# Designing a nanobody against A-type ATP synthase subunit F

The target is A-type ATP synthase subunit F: MRVALVADFDTAIGFKLAGLKEVYAVTDGRQAEEVINKLTKNAEIGIIIITESLANQIRQYIKEKLYERLIPIIVEIPDKKWAPTAMEFIKDIVKRTIGIELLIG

The starting nanobody, numbered sequentially along the chain: QVQLVESGGALVQPGGSLRLSCAASGFTGRILSMRWYRQAPGKEREWVAGMYLNIGYISYEDSVKGRFTISRDDARNTVYLQMNSLKPEDTAVYYCNVLSYEHYWGQGTQVTVSS

Predicted complex (target, then binder):
Amino acid sequence: MRVALVADFDTAIGFKLAGLKEVYAVTDGRQAEEVINKLTKNAEIGIIIITESLANQIRQYIKEKLYERLIPIIVEIPDKKWAPTAMEFIKDIVKRTIGIELLIG
Amino acid sequence: QVQLVESGGALVQPGGSLRLSCAASGFTGRILSMRWYRQAPGKEREWVAGMYLNIGYISYEDSVKGRFTISRDDARNTVYLQMNSLKPEDTAVYYCNVLSYEHYWGQGTQVTVSS
């Protein structure tokens, strides 16, 4: 199970530098929705991380398409400077995905 | 109807402690996260701490790590923010936020740290 991030350019760079492979920099909610549509078709993606401001732009899409799913799990992160702390966050999220995989089977 | 009620804000001296509460009711869907934000006068609202229930994860803003603790009482559907070693810089209106399909906000509770 893999973790993907959909975020603005600055947040995306911070997470990519911290070692996250599935990083998608987008400029608005329309692009975010397009990327998430593709990610939900990939069974290897178990968690999608998205910034709060982008999630708010596609709130109806998230409500209608994503909330009923067991996978992927949507995690909304705050809009802040992530570059100095993204590595710690990724490590913590990866620990949680191991637990989620065991529960799912 | 969805209702978030914050309480516990007060005037305290530097070095003091407060425990904020946010009682959540009226939610019909899954609660995905419970979070605390704060807004100081003349500043933008900033995230302080979050409990990500869908993945079982807790995270804190760097400036409050080790001083603040977010916790939850499942039986009462209440989230808490224990704030220790308070500093004048922590002075703000603190807002509870719950994500369930949409973000819901409380009215805020004032925390003032002053001599």

All structures and binding effects here are computed predictions, not measurements.

## Step 1: Y52R and Y101L

Q: Binder Y52 in CDR2 rests on target V75, and Y101 in CDR3 on target K63 and Y67. What happens to binding with Y52R and Y101L?

A: It probably deteriorates sharply from the starting design, the current parent. No reliable complex emerges. Arginine may suit hydrophobic V75 poorly, but either replacement could be responsible.

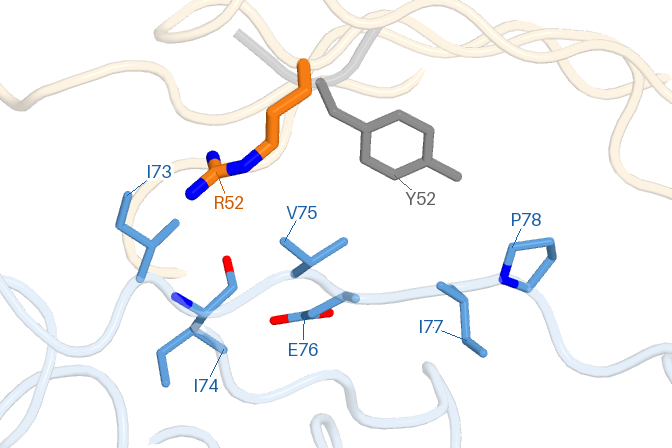
Y52R overlaid on the parent's pose near target V75 and E76, with the old side chain gray, the new orange and the target blue. Here and below, any dashes link polar atoms that lie close in one sampled model; the text counts only contacts that most of the models share.

## Step 2: R35Y, L99P and Y101F

Q: Binder R35 in CDR1 forms a salt bridge with target E52 and hydrogen-bonds to the E76 backbone. L99 in CDR3 touches target E76, and Y101 touches K63 and Y67. Would R35Y, L99P and Y101F be preferred over the parent?

A: No, the parent is predicted to bind far better. The variant's placement is uncertain; lost charge or a proline-distorted loop could contribute.

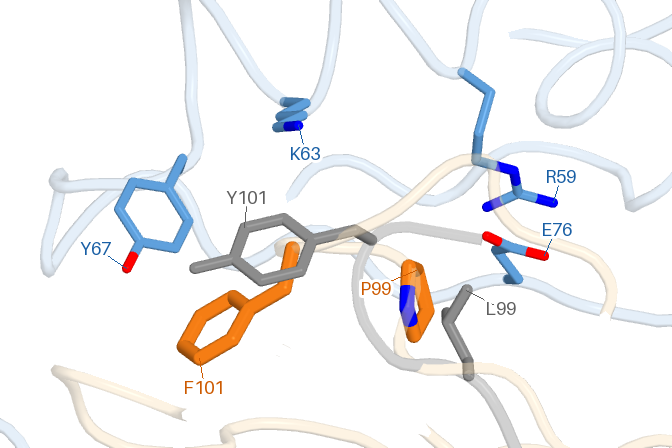
Y101F and L99P near target R59, K63, Y67 and E76.

## Step 3: G56W

Q: Binder G56 in CDR2 hydrogen-bonds through its backbone to target R96. Would G56W outcompete the parent?

A: Plausibly not; they look evenly matched, and the parent stays. The backbone bond survives and tryptophan reaches target L103, but binder K65 loses its salt bridge to target E88, perhaps offsetting the gain.

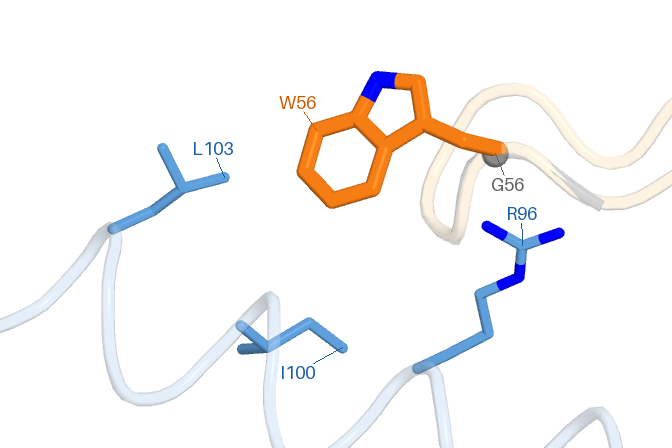
G56W near target R96, I100 and L103.

## Step 4: L99R

Q: Binder L99 lies against target E76. What happens to binding with L99R?

A: It probably deteriorates greatly, with no dependable pose. Although arginine could pair with E76, it may be too long here or be repelled by target R59.

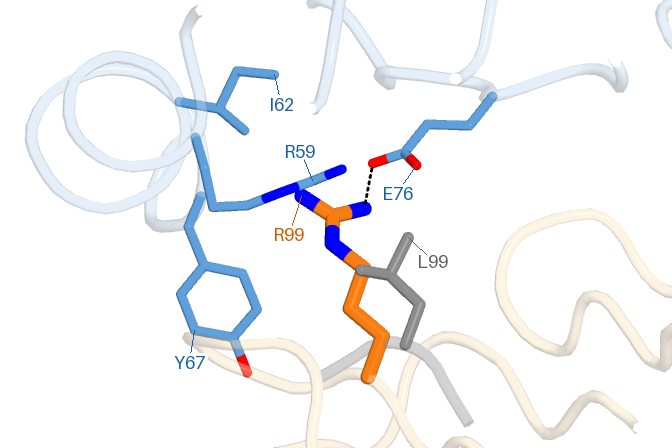
L99R near target R59, I62, Y67 and E76.

## Step 5: L32R and Y101E

Q: Binder L32 in CDR1 touches target Y67, while Y101 touches K63 and Y67. Would L32R with Y101E be preferred?

A: Yes, it is predicted to bind better and becomes the parent. R32 keeps the Y67 contact and E101 stays against K63. Arginine can lie along an aromatic ring and glutamate complements lysine, so either could help.

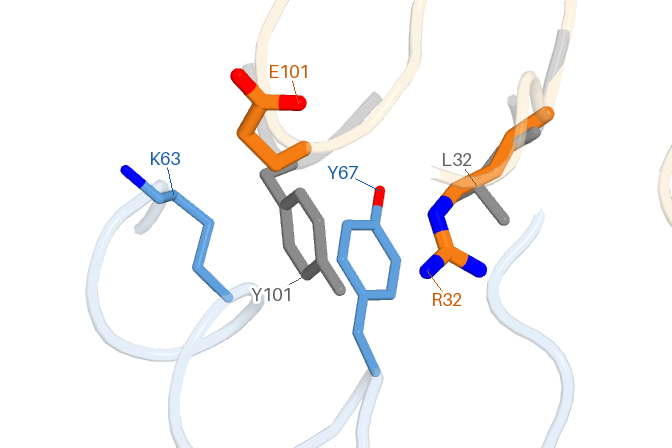
Y101E and L32R near target K63 and Y67.

## Step 6: R32L, G56I and E102I

Q: Binder R32 touches target Y67, G56 bonds to target R96, and E102 in CDR3 pairs with target K63. Would R32L, G56I and E102I outcompete the parent?

A: No, the variant would plausibly lose by a wide margin, and no convincing complex forms. Isoleucine cannot keep the K63 salt bridge, one possible cause among these changes.

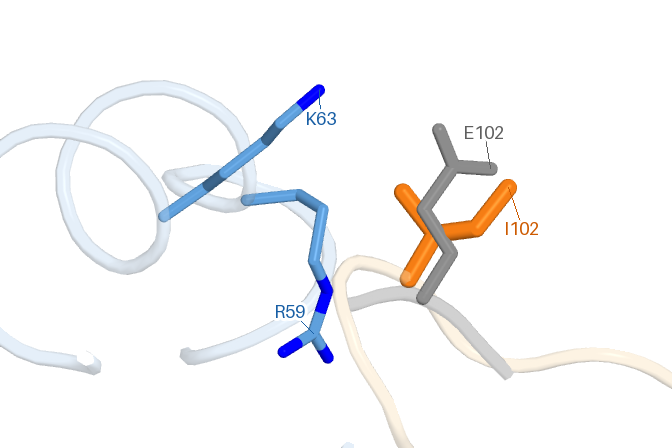
E102I near target R59 and K63.

## Step 7: Y52T

Q: Binder Y52 covers V75 on a target strand. What happens to binding with Y52T?

A: It probably deteriorates severely, leaving the pose unresolved. Threonine is likely too short to replace the ring's broad contact.

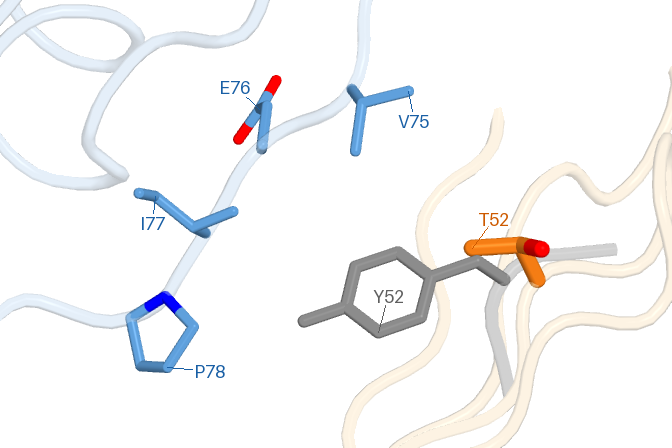
Y52T overlaid on the parent's pose near target V75, E76, I77 and P78.

## Step 8: L99A

Q: Binder L99 sits against target E76. Would L99A be preferred?

A: No, the parent is expected to bind much better. The variant has no trustworthy pose. With both arginine and alanine faring badly, leucine's size and shape seem to matter.

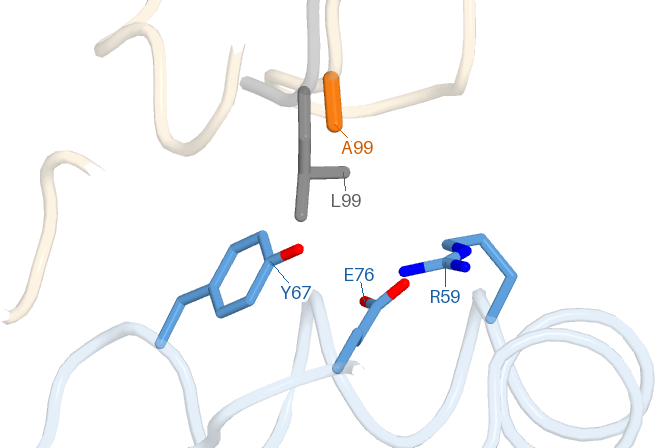
L99A near target R59, Y67 and E76.

## Step 9: G56D and L99F

Q: Binder G56 bonds to target R96, and L99 meets target E76. Would G56D with L99F outcompete the parent?

A: No, it would plausibly lose heavily. No clear binding arrangement emerges, and this step alone cannot separate the replacements.

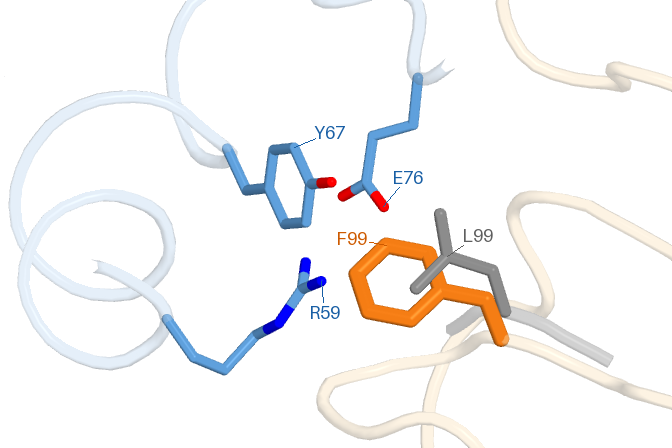
L99F near target R59, Y67 and E76.

## Step 10: I55T and Y57D

Q: In CDR2, binder I55 touches target I73 and V75, while Y57 lies on target F89 and hydrogen-bonds to D92. What happens to binding with I55T and Y57D?

A: It probably deteriorates sharply, without a credible pose. Both remove hydrophobic surface, and aspartate may repel D92.

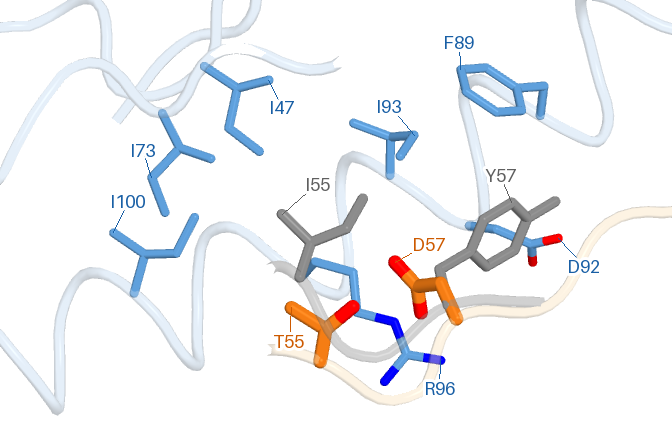
I55T and Y57D overlaid on the parent's pose near target I73, F89 and D92.

## Step 11: G56D

Q: Binder G56 has its backbone bond to target R96. Would G56D alone be preferred?

A: Yes, it is predicted to bind better and becomes the parent. The bond persists, binder I55 adds a backbone bond to R96, and Y57 reaches target I93, although binder R35 loses its salt bridge to target E52. Negative charge near R96 may help. In hindsight, L99F is the likely problem in step 9.

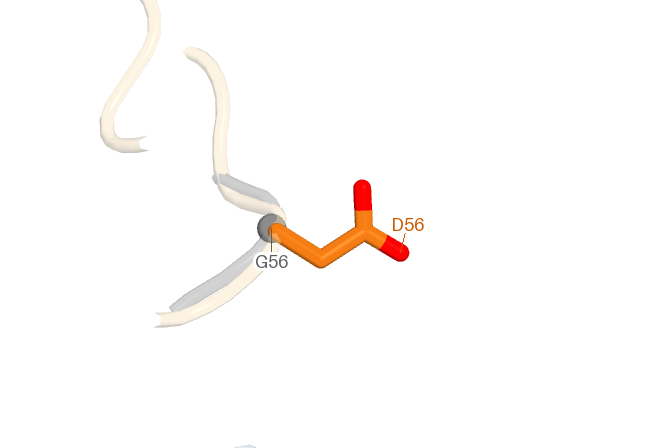
G56D, with no target residue close enough to be drawn.

## Step 12: R35H and E101D

Q: Binder R35 touches target E76 and bonds to its backbone; E101 touches target K63. Would R35H with E101D outcompete the parent?

A: Plausibly not; they look about equal, so the parent stays. H35 makes no lasting contact, while D101 still touches K63. The arginine appears dispensable in this setting.

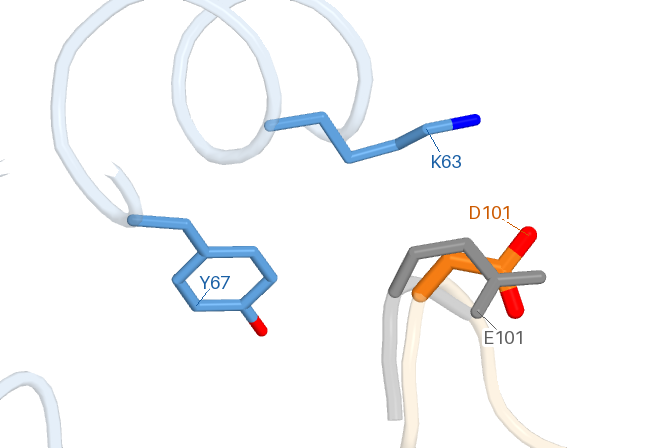
E101D near target K63 and Y67.

## Step 13: R35K, Y57D and S100N

Q: Binder R35 meets target E76, Y57 spans target F89, D92, I93 and R96, and S100 in CDR3 grazes target Y67. What happens to binding with R35K, Y57D and S100N?

A: It probably deteriorates greatly, and no reliable pose is found. Y57D recurs from step 10, making an acid beside D92 suspect, though it is never tested alone.

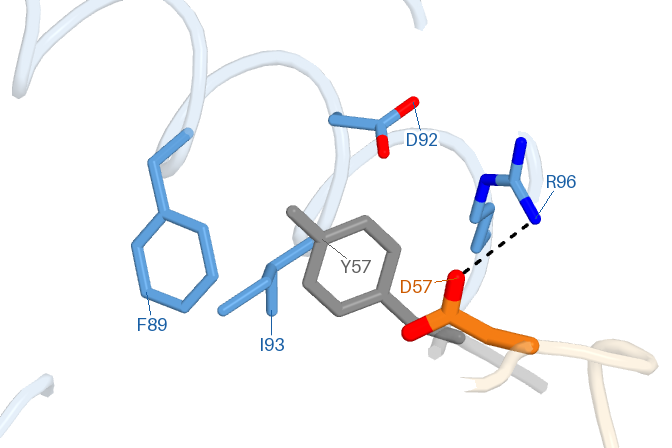
Y57D near target F89, D92, I93 and R96.

## Step 14: N54E

Q: Binder N54 in CDR2 touches target I73 and hydrogen-bonds to the I74 backbone. Would N54E be preferred?

A: Yes, it is modelled to bind better and becomes the parent. E54 keeps only the I73 contact, and binder I55 loses its links to target V75 and R96, while Y52 gains a bond to the target E76 backbone. These exchanges do not clearly explain the improvement.

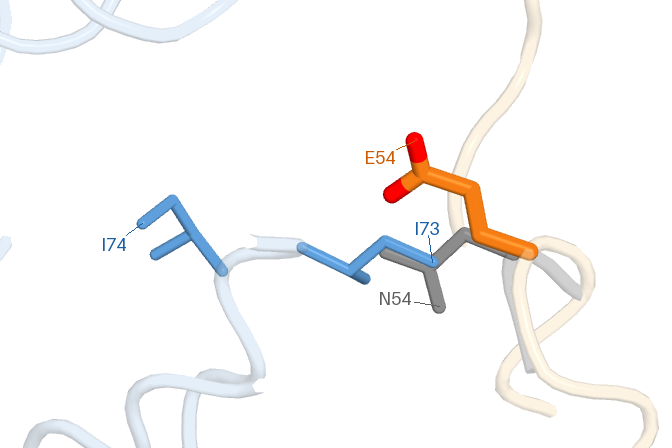
N54E near target I73 and I74.

## Step 15: S100Y

Q: Binder S100 only brushes target Y67. Would S100Y outcompete the parent?

A: No, plausibly it would lose. Tyrosine makes equally marginal contact with Y67, so the contacts leave the decline unexplained.

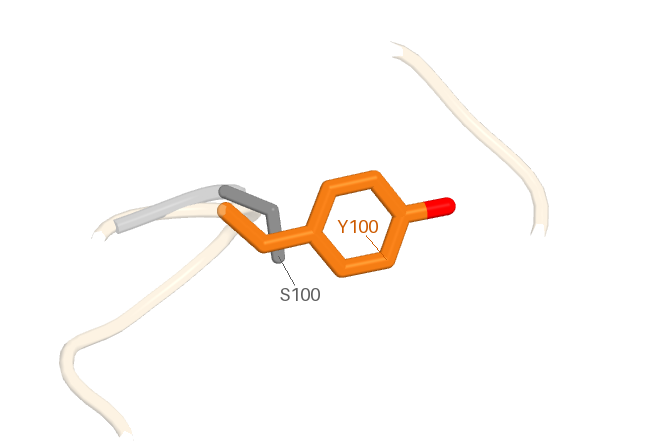
S100Y, with no target residue close enough to be drawn.

## Step 16: L99S

Q: Binder L99 now only skims target R59, Y67 and E76. What happens to binding with L99S?

A: It probably deteriorates a great deal. Serine makes no stable contact, though binder H103 settles against target R59. Such sensitivity despite light contact suggests that leucine supports the shape of CDR3.

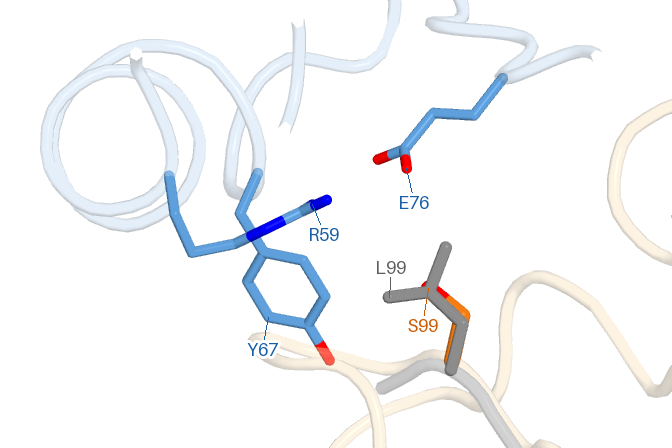
L99S near target R59, Y67 and E76.

## Step 17: R32Y

Q: Binder R32 lies on target Y67. Would R32Y be preferred?

A: No, the parent is predicted to bind far better. Tyrosine still touches Y67 and binder L99 meets target E76, but binder E102 loses its salt bridge to target K63. Arginine's charge or flexibility may help organize this region.

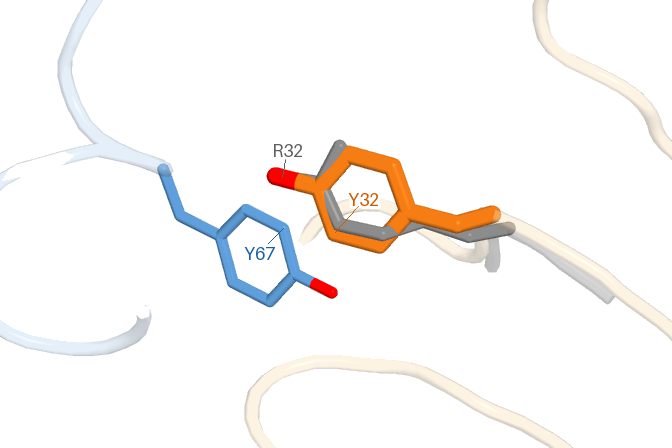
R32Y near target Y67.

## Step 18: R35A, Y57T and S59D

Q: Binder R35 bonds to the target E76 backbone, Y57 contacts target F89, D92 and I93, and S59 in CDR2 has no persistent partner. Would R35A, Y57T and S59D outcompete the parent?

A: Yes, plausibly it would, and all three are kept. A35 has no steady partner, T57 retains F89, and D59 forms a salt bridge with target K80. Binder R30 gains packing and hydrogen bonds with target Y67, while Y52 and H103 lose bonds to target E76 and R59, respectively. The new charge pair may help, but no replacement is isolated.

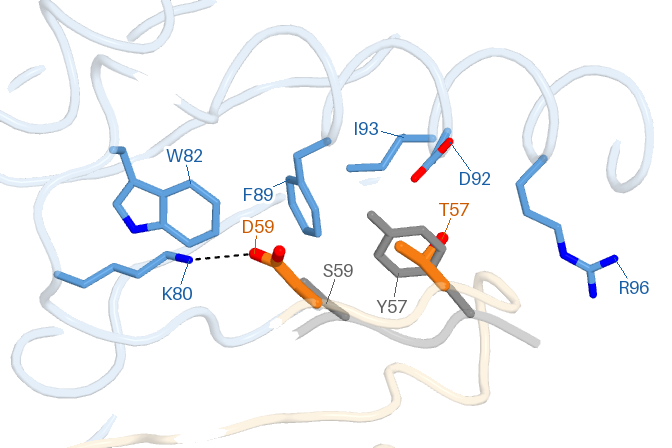
Y57T and S59D near target K80, W82, F89 and D92.

## The final design

The step 18 design is the best overall and is predicted to bind far better than the start. It carries L32R, R35A, N54E, G56D, Y57T, S59D and Y101E: QVQLVESGGALVQPGGSLRLSCAASGFTGRIRSMAWYRQAPGKEREWVAGMYLEIDTIDYEDSVKGRFTISRDDARNTVYLQMNSLKPEDTAVYYCNVLSEEHYWGQGTQVTVSS

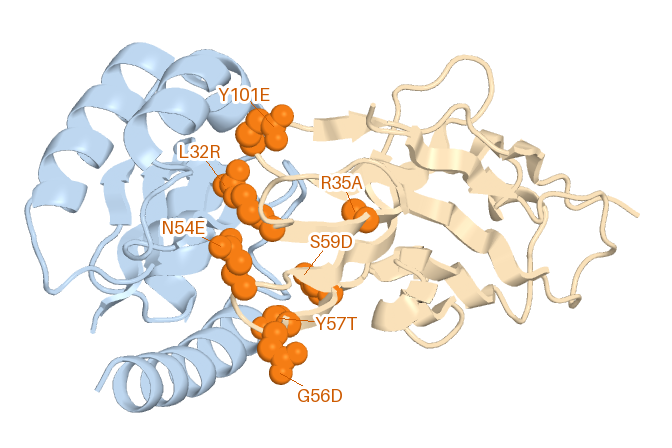
The final complex, with the target pale blue, the binder pale orange and side chains that differ from the start as orange spheres.

## What this target wants

The predictions favor hydrophobic cover for the patch around target V75. In the final model, binder Y52 covers V75, I77 and F89, I55 meets V75 and I93, and T57 touches F89. Framework W47 rests on target P78 and K80.

Around this patch, they favor acids facing the target's basic residues: binder D56 by R96, D59 with K80, and E101 and E102 at K63. Target acids find partners too, with E88 pairing with binder K65, E52 bonding to Y37, and E76 to H103.

Binder position 32 favors arginine, which in the final model lies on target Y67, pairs with E76 and bonds to the I74 backbone, despite the nearby positive charge of target R59. Binder R30 also holds Y67, while position 35 can be small.

The predictions argue against replacing binder L99, shrinking Y52, or putting tyrosine at 32 or 100. Aspartate at 57 also looks risky, though that evidence comes only from combined replacements.